The target was an HNH endonuclease from Hyphomonadaceae, or possibly one domain of it. The binding site combined aromatic side chains with a wealth of arginine and lysine, spread over helices, strands and loops. The binder was a 122-residue nanobody, numbered here sequentially along its chain rather than by an antibody scheme.

Target sequence: MSGSKHRNRLPHAWFQSLWTKQDGHCAICGEPMPNSRFETPHANVWKKQRPTFDHIIPKSKHGDDKIENLQLAHAICNKTKGNRL

Starting nanobody: DVQLVESGGGSVQAGGSLRLSCAASGRTFYIFEIAWFRQAPGKEREFVVAIRWFDGDTSYADSVKGRFTISVDNAKDTVYLQMNSLKPEDTAVYYCAAESMDVPGDDDYQYWGLGTQVTVSS

Folding the sequences together gives this model.
């Protein structure tokens, strides 16, 4: 079988699934996210824009860690949202 | 939560080789990137190499290019650093660190190992 099966054994199937579903766009603001620090001009831009898992129902409001309750968002968008629904 | 444990450090003569390991455990699906840093006594911690967890893309500091190779064993959630052609300047404590997708914080890397000593004698 081809090498693509071995590449698909990477432990981040959730990241790739959500990334594809969202077409690489932040679920909060709708703008594109970088997936490499080299796509950004400075470390400060990477720190704010890097993808993070955002809980649709926050853990503080009893949201779980299942993929159905996760979306990808910029770090800064996630931080600004906090635990608001 | 992600835990990182380094191993494989030791003493070697200049020109020798060592292989370091960084074993990740816990909720490893949160990991975006694993990096190695090093710190020699009296010096600031410096970046060595990073590997992107989901596709294996790598970036190396200029001082180690061609001598060091990073790789990942997906079945074991373990990252390896093969260090060849070692020089006395490579003497340092080596730390692995994880950039994680679970915490939107101010730090660049949110999880750190305790480090493993590498000593290169001339």
């Amino acid at each position: 079988m081809s090498g693509s099966k071995h590449r698909n054994r990477l432990p981040h199937a959730w990241f790739q699934s959500l990334w594809t579903k969202q077409d690489g766009h932040c679920a909060i603001c709708g703008e594109p996210m970088p997936n490499s620090r080299f796509e950004t001009p400075h470390a400060n831009v990477w720190k704010k824009q890097r993808p993070t898992f955002d809980h649709i129902i926050p853990k503080s409001k009893h949201g779980d860690d299942k993929i159905e309750n996760l979306q990808l968002a910029h770090a800064i968008c996630n931080k600004t949202k906090g635990n608001r629904l | 939560d992600v835990q990182l444990v380094e191993s494989g450090g030791g003493s070697v003569q200049a020109g020798g080789s060592l292989r370091l390991s960084c074993a990740a455990s816990g909720r490893t699906f949160y990991i975006f990137e694993i990096a190695w840093f090093r710190q020699a006594p009296g010096k600031e911690r410096e970046f060595v190499v990073a590997i992107r967890w989901f596709d294996g893309d790598t970036s190396y500091a200029d001082s180690v290019k061609g001598r060091f190779t990073i790789s990942v064993d997906n079945a074991k959630d373990t990252v390896y650093l093969q260090m060849n052609s070692l020089k006395p300047e490579d003497t340092a404590v080596y730390y692995c660190a994880a950039e994680s997708m679970d915490v939107p914080g101010d730090d660049d890397y949110q999880y750190w190992g305790l480090g493993t000593q590498v000593t290169v004698s001339s």

Every structure and outcome below came from a computational prediction, not from an experiment. Each design was built on the running best, initially the starting nanobody, and compared with it. Mutated residues always belong to the binder, and the partners they touched belong to the target.

## Design 1: Phe54

Phe54→Leu replaced a CDR2 ring that rested against the target's His12 and Phe15. The mutation was predicted to weaken binding greatly. The nanobody could no longer be placed with confidence, which suggested that this aromatic patch needed a broad, flat partner, and that hydrophobicity alone was insufficient.

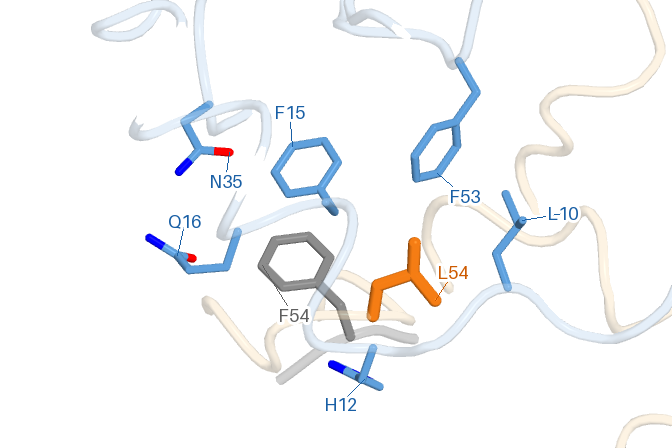
Phe54→Leu near target His12 and Phe15, with the old side chain gray, the new one orange and target residues blue. The close-ups each come from a single predicted structure, whose polar contacts are dashed; only those that persist from model to model count as bonds in the text.

## Design 2: Arg52, Ser100 and Tyr109

Arg52→Lys + Ser100→Asp + Tyr109→Lys altered three hydrogen-bonding residues. Arg52 had bonded to the backbone of Asn35, the Ser100 backbone to Arg50, and Tyr109 to Arg37. The calculation disfavored the set and gave no reliable complex. A lysine near the target's Arg37 may have been repelled, although no mutation was isolated.

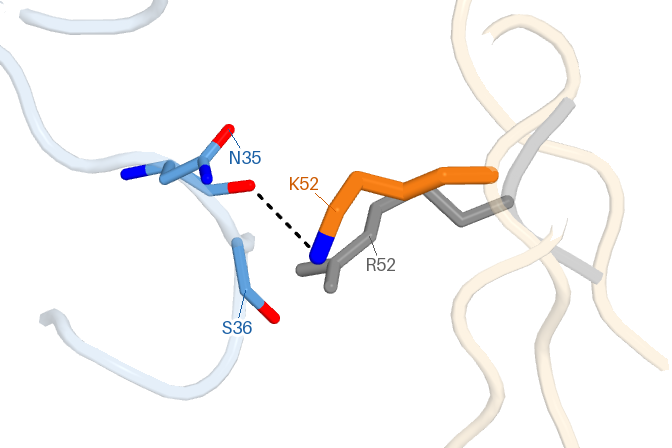
Arg52→Lys beside target Asn35 and Ser36.

## Design 3: Ile31

Ile31→Phe enlarged a CDR1 residue with no consistent target contact. The modelled interface deteriorated sharply, leaving the binding mode uncertain. Contacts did not explain this; the ring may have disturbed the loop that carried the binder's Phe29 and Phe32.

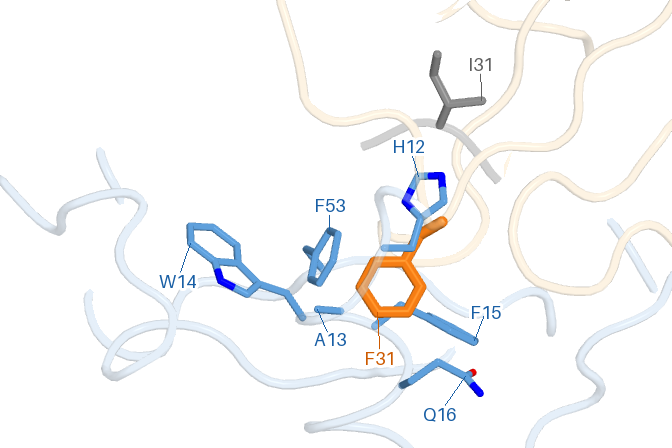
Ile31→Phe, overlaid on the earlier pose, near target Trp14, Phe15 and Phe53.

## Design 4: Phe29, Asp55 and Asp106

Phe29→Tyr + Asp55→Asn + Asp106→Arg spanned all three CDRs. Phe29 had leaned on Trp14 and Phe53, Asp55 had no stable partner, and Asp106 had formed a salt bridge with Lys79 and a backbone hydrogen bond to Lys47. Binding was predicted to be severely impaired, and no dependable pose emerged. Removing two negative charges and adding a positive one probably suited this basic site poorly.

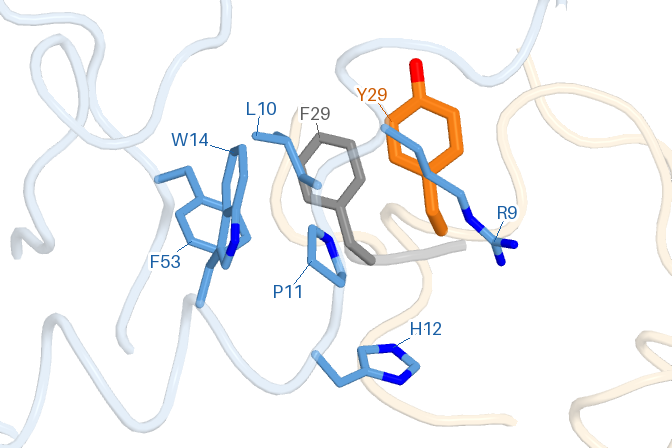
Phe29→Tyr near target Pro11, Trp14 and Phe53.

## Design 5: Trp53, Gly105 and Asp106

In Trp53→Asn + Gly105→Asp + Asp106→Trp, the original tryptophan had covered Pro11, the glycine had grazed Lys47 and Arg50, and the aspartate had engaged Lys47 and Lys79. This combination was predicted to weaken binding. With the docking uncertain, lost nonpolar contact, a lost salt bridge and reduced loop flexibility all remained possible causes.

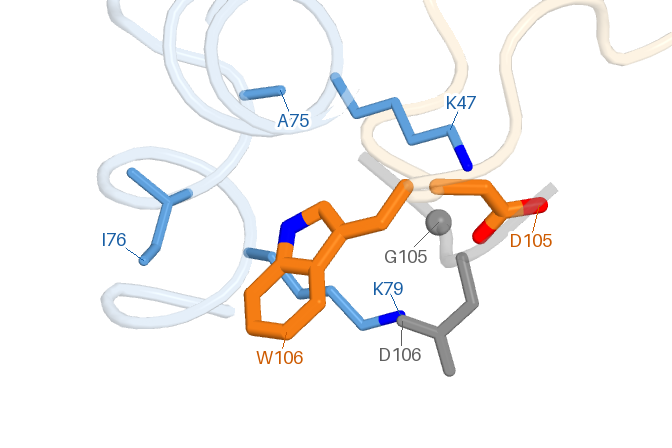
Gly105→Asp and Asp106→Trp near target Lys47, Ile76 and Lys79.

## Design 6: Tyr109

Tyr109→Trp exchanged the CDR3 ring that hydrogen-bonded to Arg37. The modelled interface improved greatly, making this the running best. Tryptophan lay against Arg37, plausibly because its large, electron-rich indole suited the arginine's flat, charged group. Elsewhere in CDR3, Glu99 gained contact with the target's Trp46, Asp106 reached Lys48, and Gly105 made a backbone-to-backbone hydrogen bond with Ile76.

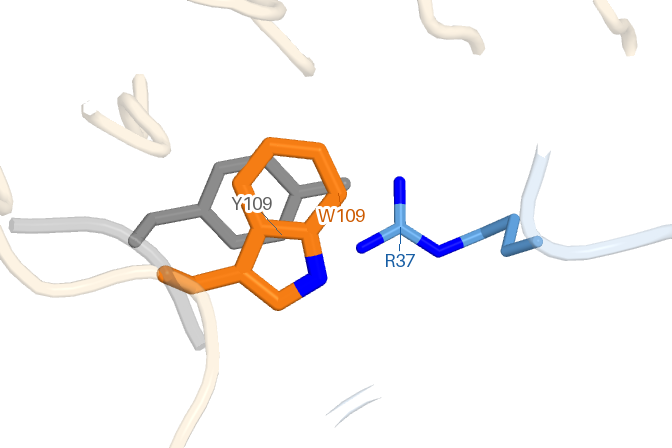
Tyr109→Trp beside target Arg37.

## Design 7: Tyr30

Tyr30→Ser removed a CDR1 ring that touched the target's Phe53. Predicted binding was essentially unchanged, and the running best stood. Serine still reached Phe53, and the binder's Phe29 gained contact there, perhaps compensating, while the Gly105 bond to Ile76 disappeared. The tyrosine ring appeared dispensable.

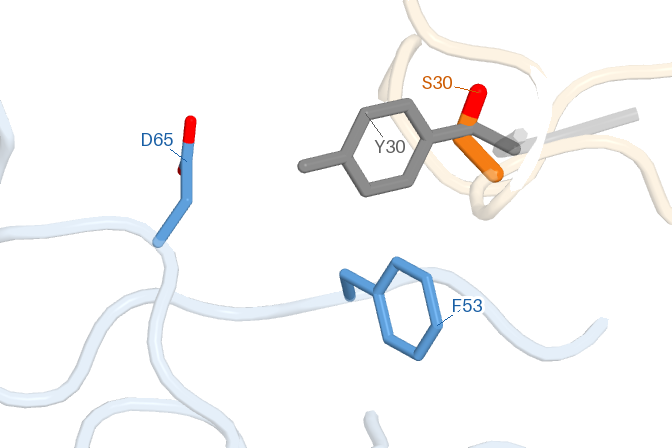
Tyr30→Ser near target Phe53 and Asp65.

## Design 8: Asp55

Asp55→Glu lengthened a CDR2 side chain that only brushed His12. The calculation strongly disfavored it and could not settle on a pose. Since charge was conserved and the old contact was marginal, the cause was unclear. Aspartate often stabilizes tight turns, so a change in loop shape was one possibility.

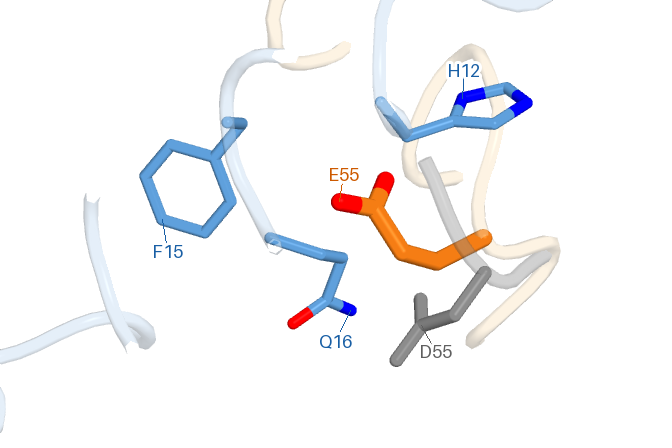
Asp55→Glu, overlaid on the earlier pose, near target His12, Phe15 and Gln16.

## Design 9: Tyr30, Met101 and Asp107

Tyr30→Ser + Met101→Leu + Asp107→Thr joined the CDR1 mutation to two in CDR3. Tyr30 had touched Phe53, and the Asp107 backbone had bonded to Arg50. Met101 had nestled among Phe15, Pro51, Thr52 and Phe53, pairing its backbone with that of Phe53. The trio was predicted to improve binding and became the running best.

All three new residues kept those contacts. Among other shifts, the target's His12 lost contact with the binder's Phe54 but gained it with Trp53 and Asn74. Leucine, less flexible than methionine, may have filled its pocket at lower cost. Ser30 alone had been neutral, but the contributions of Leu101 and Thr107 could not be separated.

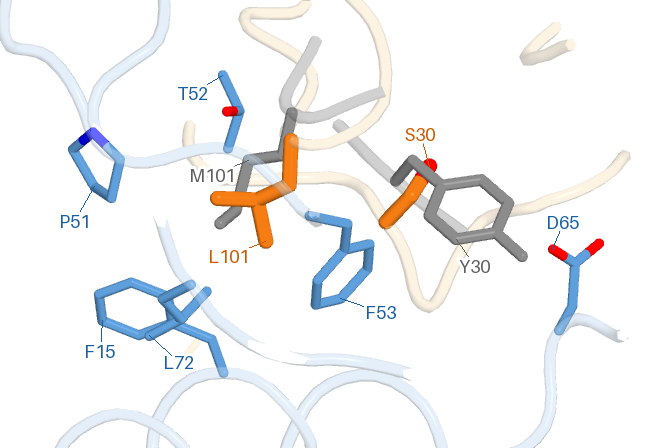
Met101→Leu and Tyr30→Ser near target Phe15, Pro51, Thr52 and Phe53.

## Design 10: Gln110

Gln110→His changed a CDR3 residue at the fringe of Arg50. It was favored by the calculation and carried forward into the running best. Histidine hydrogen-bonded to Arg50, while the binder's Glu99 lost its salt bridge to that arginine. The rigid imidazole may have offered a well-placed acceptor that outweighed the loss.

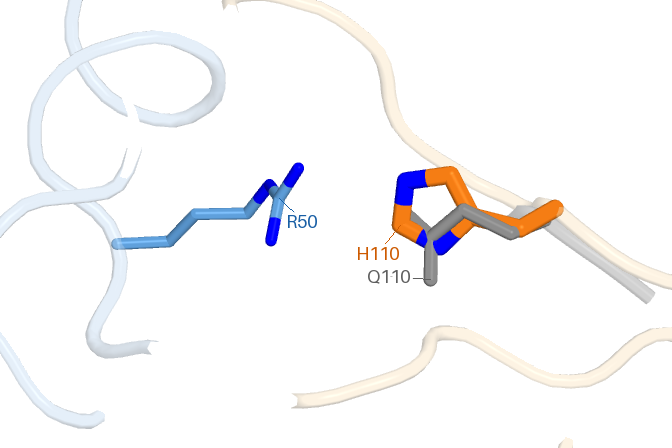
Gln110→His beside target Arg50.

## Design 11: Ser100, Pro104 and Asp108

Ser100→Tyr + Pro104→Phe + Asp108→Gly fell entirely within CDR3. The Ser100 backbone had bonded to Arg50, Pro104 had rested on Asn78 and Lys79, and Asp108 had touched Lys47 and formed a salt bridge with Arg37. A large loss of binding was predicted, with no trustworthy complex. Adding two bulky rings while removing a proline and a charge pair could well have reshaped the loop.

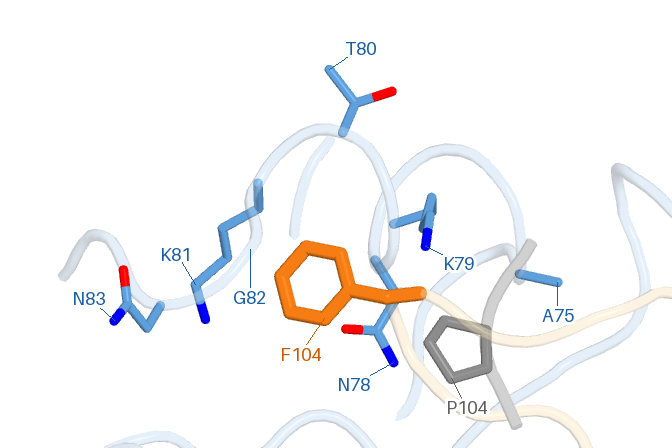
Pro104→Phe, overlaid on the earlier pose, near target Ala75, Asn78 and Lys79.

## Design 12: Phe54, Leu101 and Gly105

Phe54→Thr + Leu101→Tyr + Gly105→Arg affected Phe54's contact with Phe15 and Gln16, Leu101's seat between Phe15 and Phe53, and Gly105's backbone bond with Ala75. The modelled interface deteriorated badly, and the nanobody's position became uncertain. Losing the ring at 54 echoed design 1, but crowding at 101 or positive charge at 105 could also have contributed.

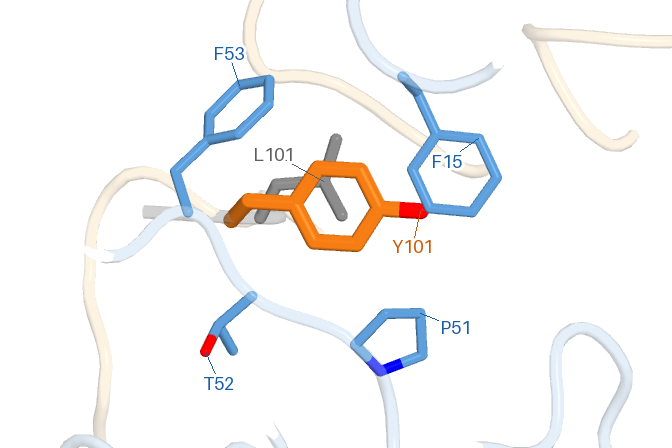
Leu101→Tyr, overlaid on the earlier pose, among target Phe15, Pro51, Thr52 and Phe53.

## Design 13: Trp109

Trp109→Phe shrank the ring lying against Arg37. This was predicted to impair binding greatly. Phenylalanine still touched Arg37, and the binder's Phe54 regained His12, so the contacts alone did not explain the drop. That tryptophan surpassed both tyrosine and phenylalanine suggested a need for the larger indole face and its stronger cation–π interaction.

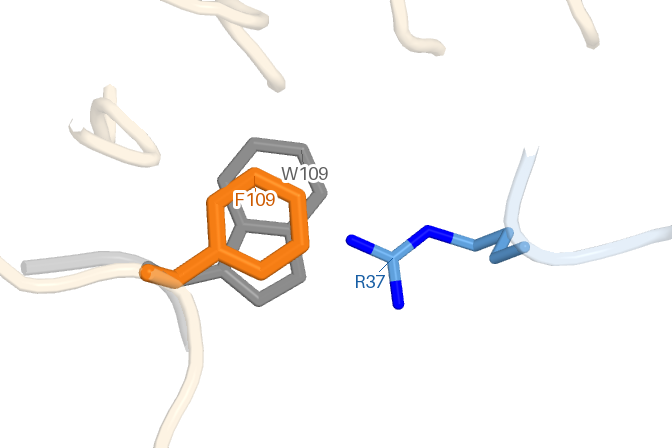
Trp109→Phe beside target Arg37.

## Design 14: Asp102, Asp106 and Asp108

Asp102→Ile + Asp106→Ser + Asp108→Trp replaced three CDR3 aspartates. The first had skimmed Phe53, the second had touched Lys48, and the third had engaged Arg37 and Lys47. The calculation disfavored the set heavily, yielding no convincing pose. The loop had probably lost much of its charge complementarity with the target.

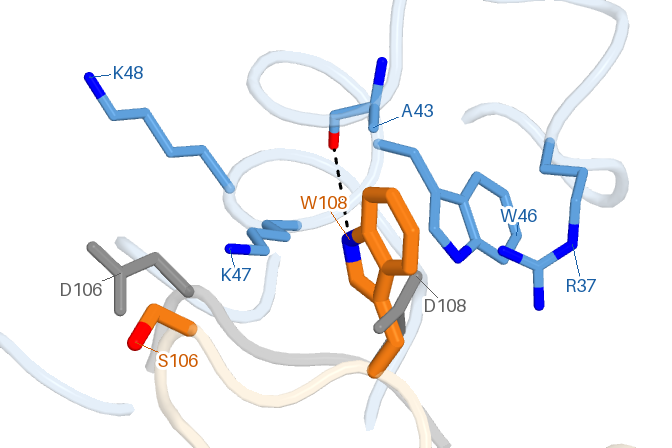
Asp108→Trp and Asp106→Ser near target Arg37, Trp46, Lys47 and Lys48.

## Design 15: Leu101

Leu101→Arg changed the occupant of the pocket lined by Phe15, Pro51, Thr52 and Phe53. Predicted binding weakened drastically, and no well-defined complex remained. A largely nonpolar pocket that accepted methionine and leucine probably could not accommodate a long, charged side chain.

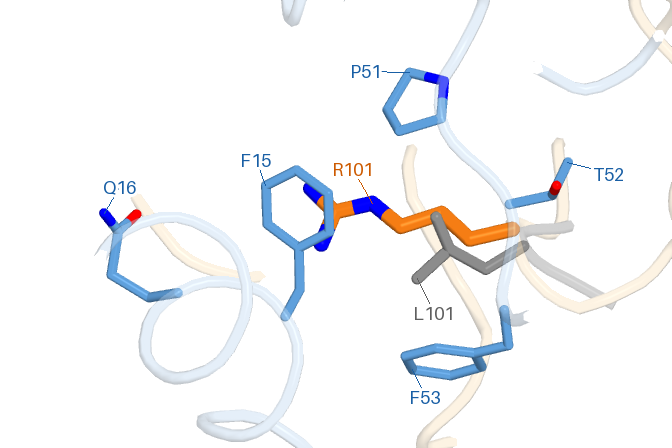
Leu101→Arg, overlaid on the earlier pose, among target Phe15, Pro51, Thr52 and Phe53.

## Design 16: Ser59

Ser59→Asn altered a CDR2 residue next to Phe38. The calculation showed no clear preference, so serine stayed. Asparagine kept the same contact, suggesting room for either small polar residue.

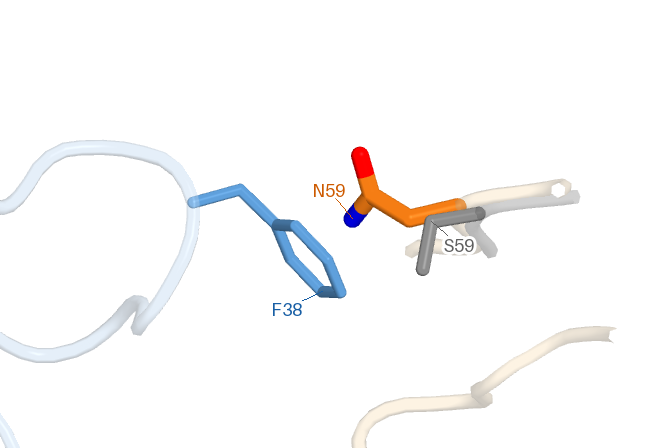
Ser59→Asn beside target Phe38.

## Design 17: Asp102, Thr107 and Asp108

In Asp102→Ser + Thr107→Val + Asp108→Arg, the old residues had respectively grazed Phe53, bonded through the backbone to Arg50, and engaged Arg37 and Lys47. The modelled interface deteriorated markedly.

Ser102 remained peripheral, and Val107 lost the hydrogen bond. Arg108 touched Trp46 and Lys47 but brought positive charge close to Arg37. The binder's Glu99 also left Arg37 for Arg50, so that Arg37 lost its salt bridges to both positions. The charge reversal was the likeliest cause, though it was not tested alone.

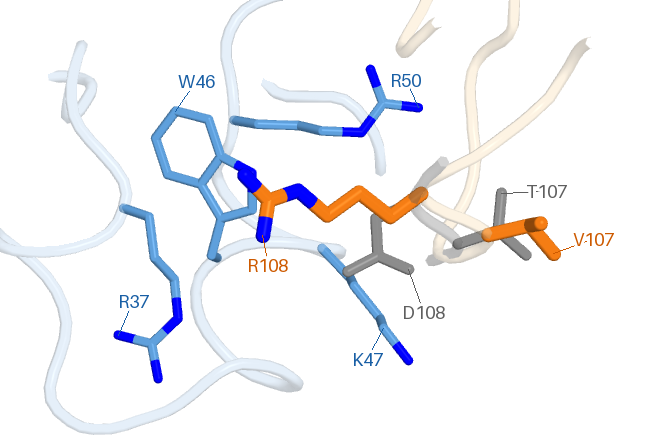
Asp108→Arg and Thr107→Val near target Arg37, Trp46, Lys47 and Arg50.

## Design 18: Ser30, Pro104 and Thr107

Ser30→Trp + Pro104→Ala + Thr107→Ser changed residues that contacted, in turn, Phe53, the Asn78 and Lys79 pair, and Arg50. Together they were predicted to weaken binding. All three kept their partners, and Trp30 also reached Asp65 and Leu70. However, the binder's Phe29 lost Phe53, and Leu101 lost Thr52. The new ring may have displaced its neighbors, or removing proline may have loosened CDR3.

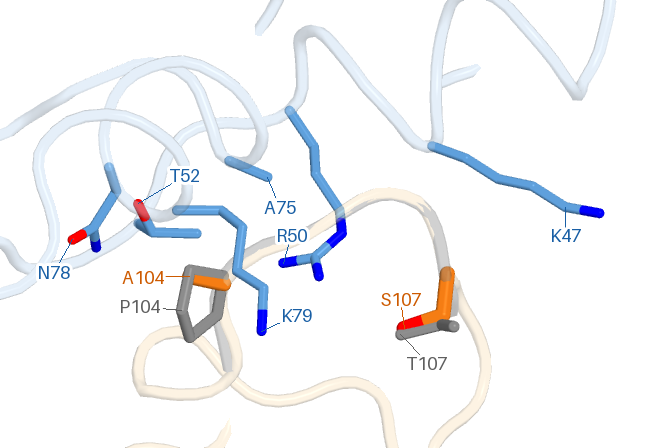
Pro104→Ala and Thr107→Ser near target Arg50, Asn78 and Lys79.

## Design 19: Asp106

Asp106→Gln neutralized a CDR3 residue lying against Lys48. The mutation was disfavored by the calculation. Glutamine retained that contact, but the neighboring Gly105 lost its backbone bond with the target's Ala75. Aspartate may have both shaped the loop and attracted the nearby lysines.

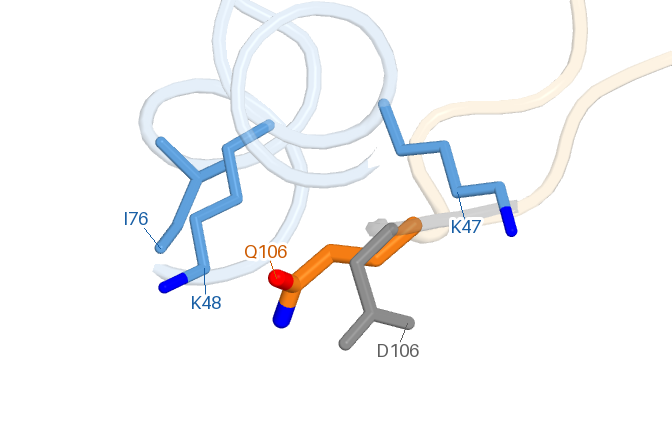
Asp106→Gln near target Lys47, Lys48 and Ile76.

## The overall best

Design 10 was the overall best, carrying Tyr30→Ser + Met101→Leu + Asp107→Thr + Tyr109→Trp + Gln110→His. Its interface was modelled with confidence, and it was predicted to bind far more strongly than the starting nanobody.

Final nanobody: DVQLVESGGGSVQAGGSLRLSCAASGRTFSIFEIAWFRQAPGKEREFVVAIRWFDGDTSYADSVKGRFTISVDNAKDTVYLQMNSLKPEDTAVYYCAAESLDVPGDTDWHYWGLGTQVTVSS

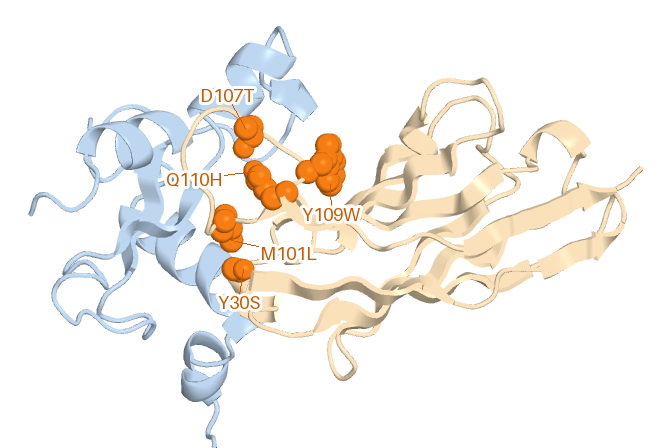
The final complex, with the target pale blue, the binder pale orange and side chains that differ from the start as orange spheres.

## What the target wanted

On the target's aromatic surface, the predictions favored phenylalanine at binder position 54, against Phe15, and an uncharged, nonpolar residue such as leucine at 101, with its backbone paired to Phe53. The binder's Phe29 and Phe32 completed this face, though neither was tested alone.

On the basic surface, they favored tryptophan at 109 against Arg37 and histidine at 110 as a hydrogen-bond partner for Arg50. Acidic residues were retained around them: Glu33, Glu99 and Asp108 paired with the target's Arg37, and Asp106 lay beside Lys48. Position 30 accepted serine for tyrosine, and 59 accepted asparagine.

The predictions argued against smaller rings at 109, loss of the ring at 54, arginine at 101, and removal or reversal of the negative charges at 106 and 108. They also disfavored enlarging Ile31 or Asp55, even though those binder residues made little or no contact with the target.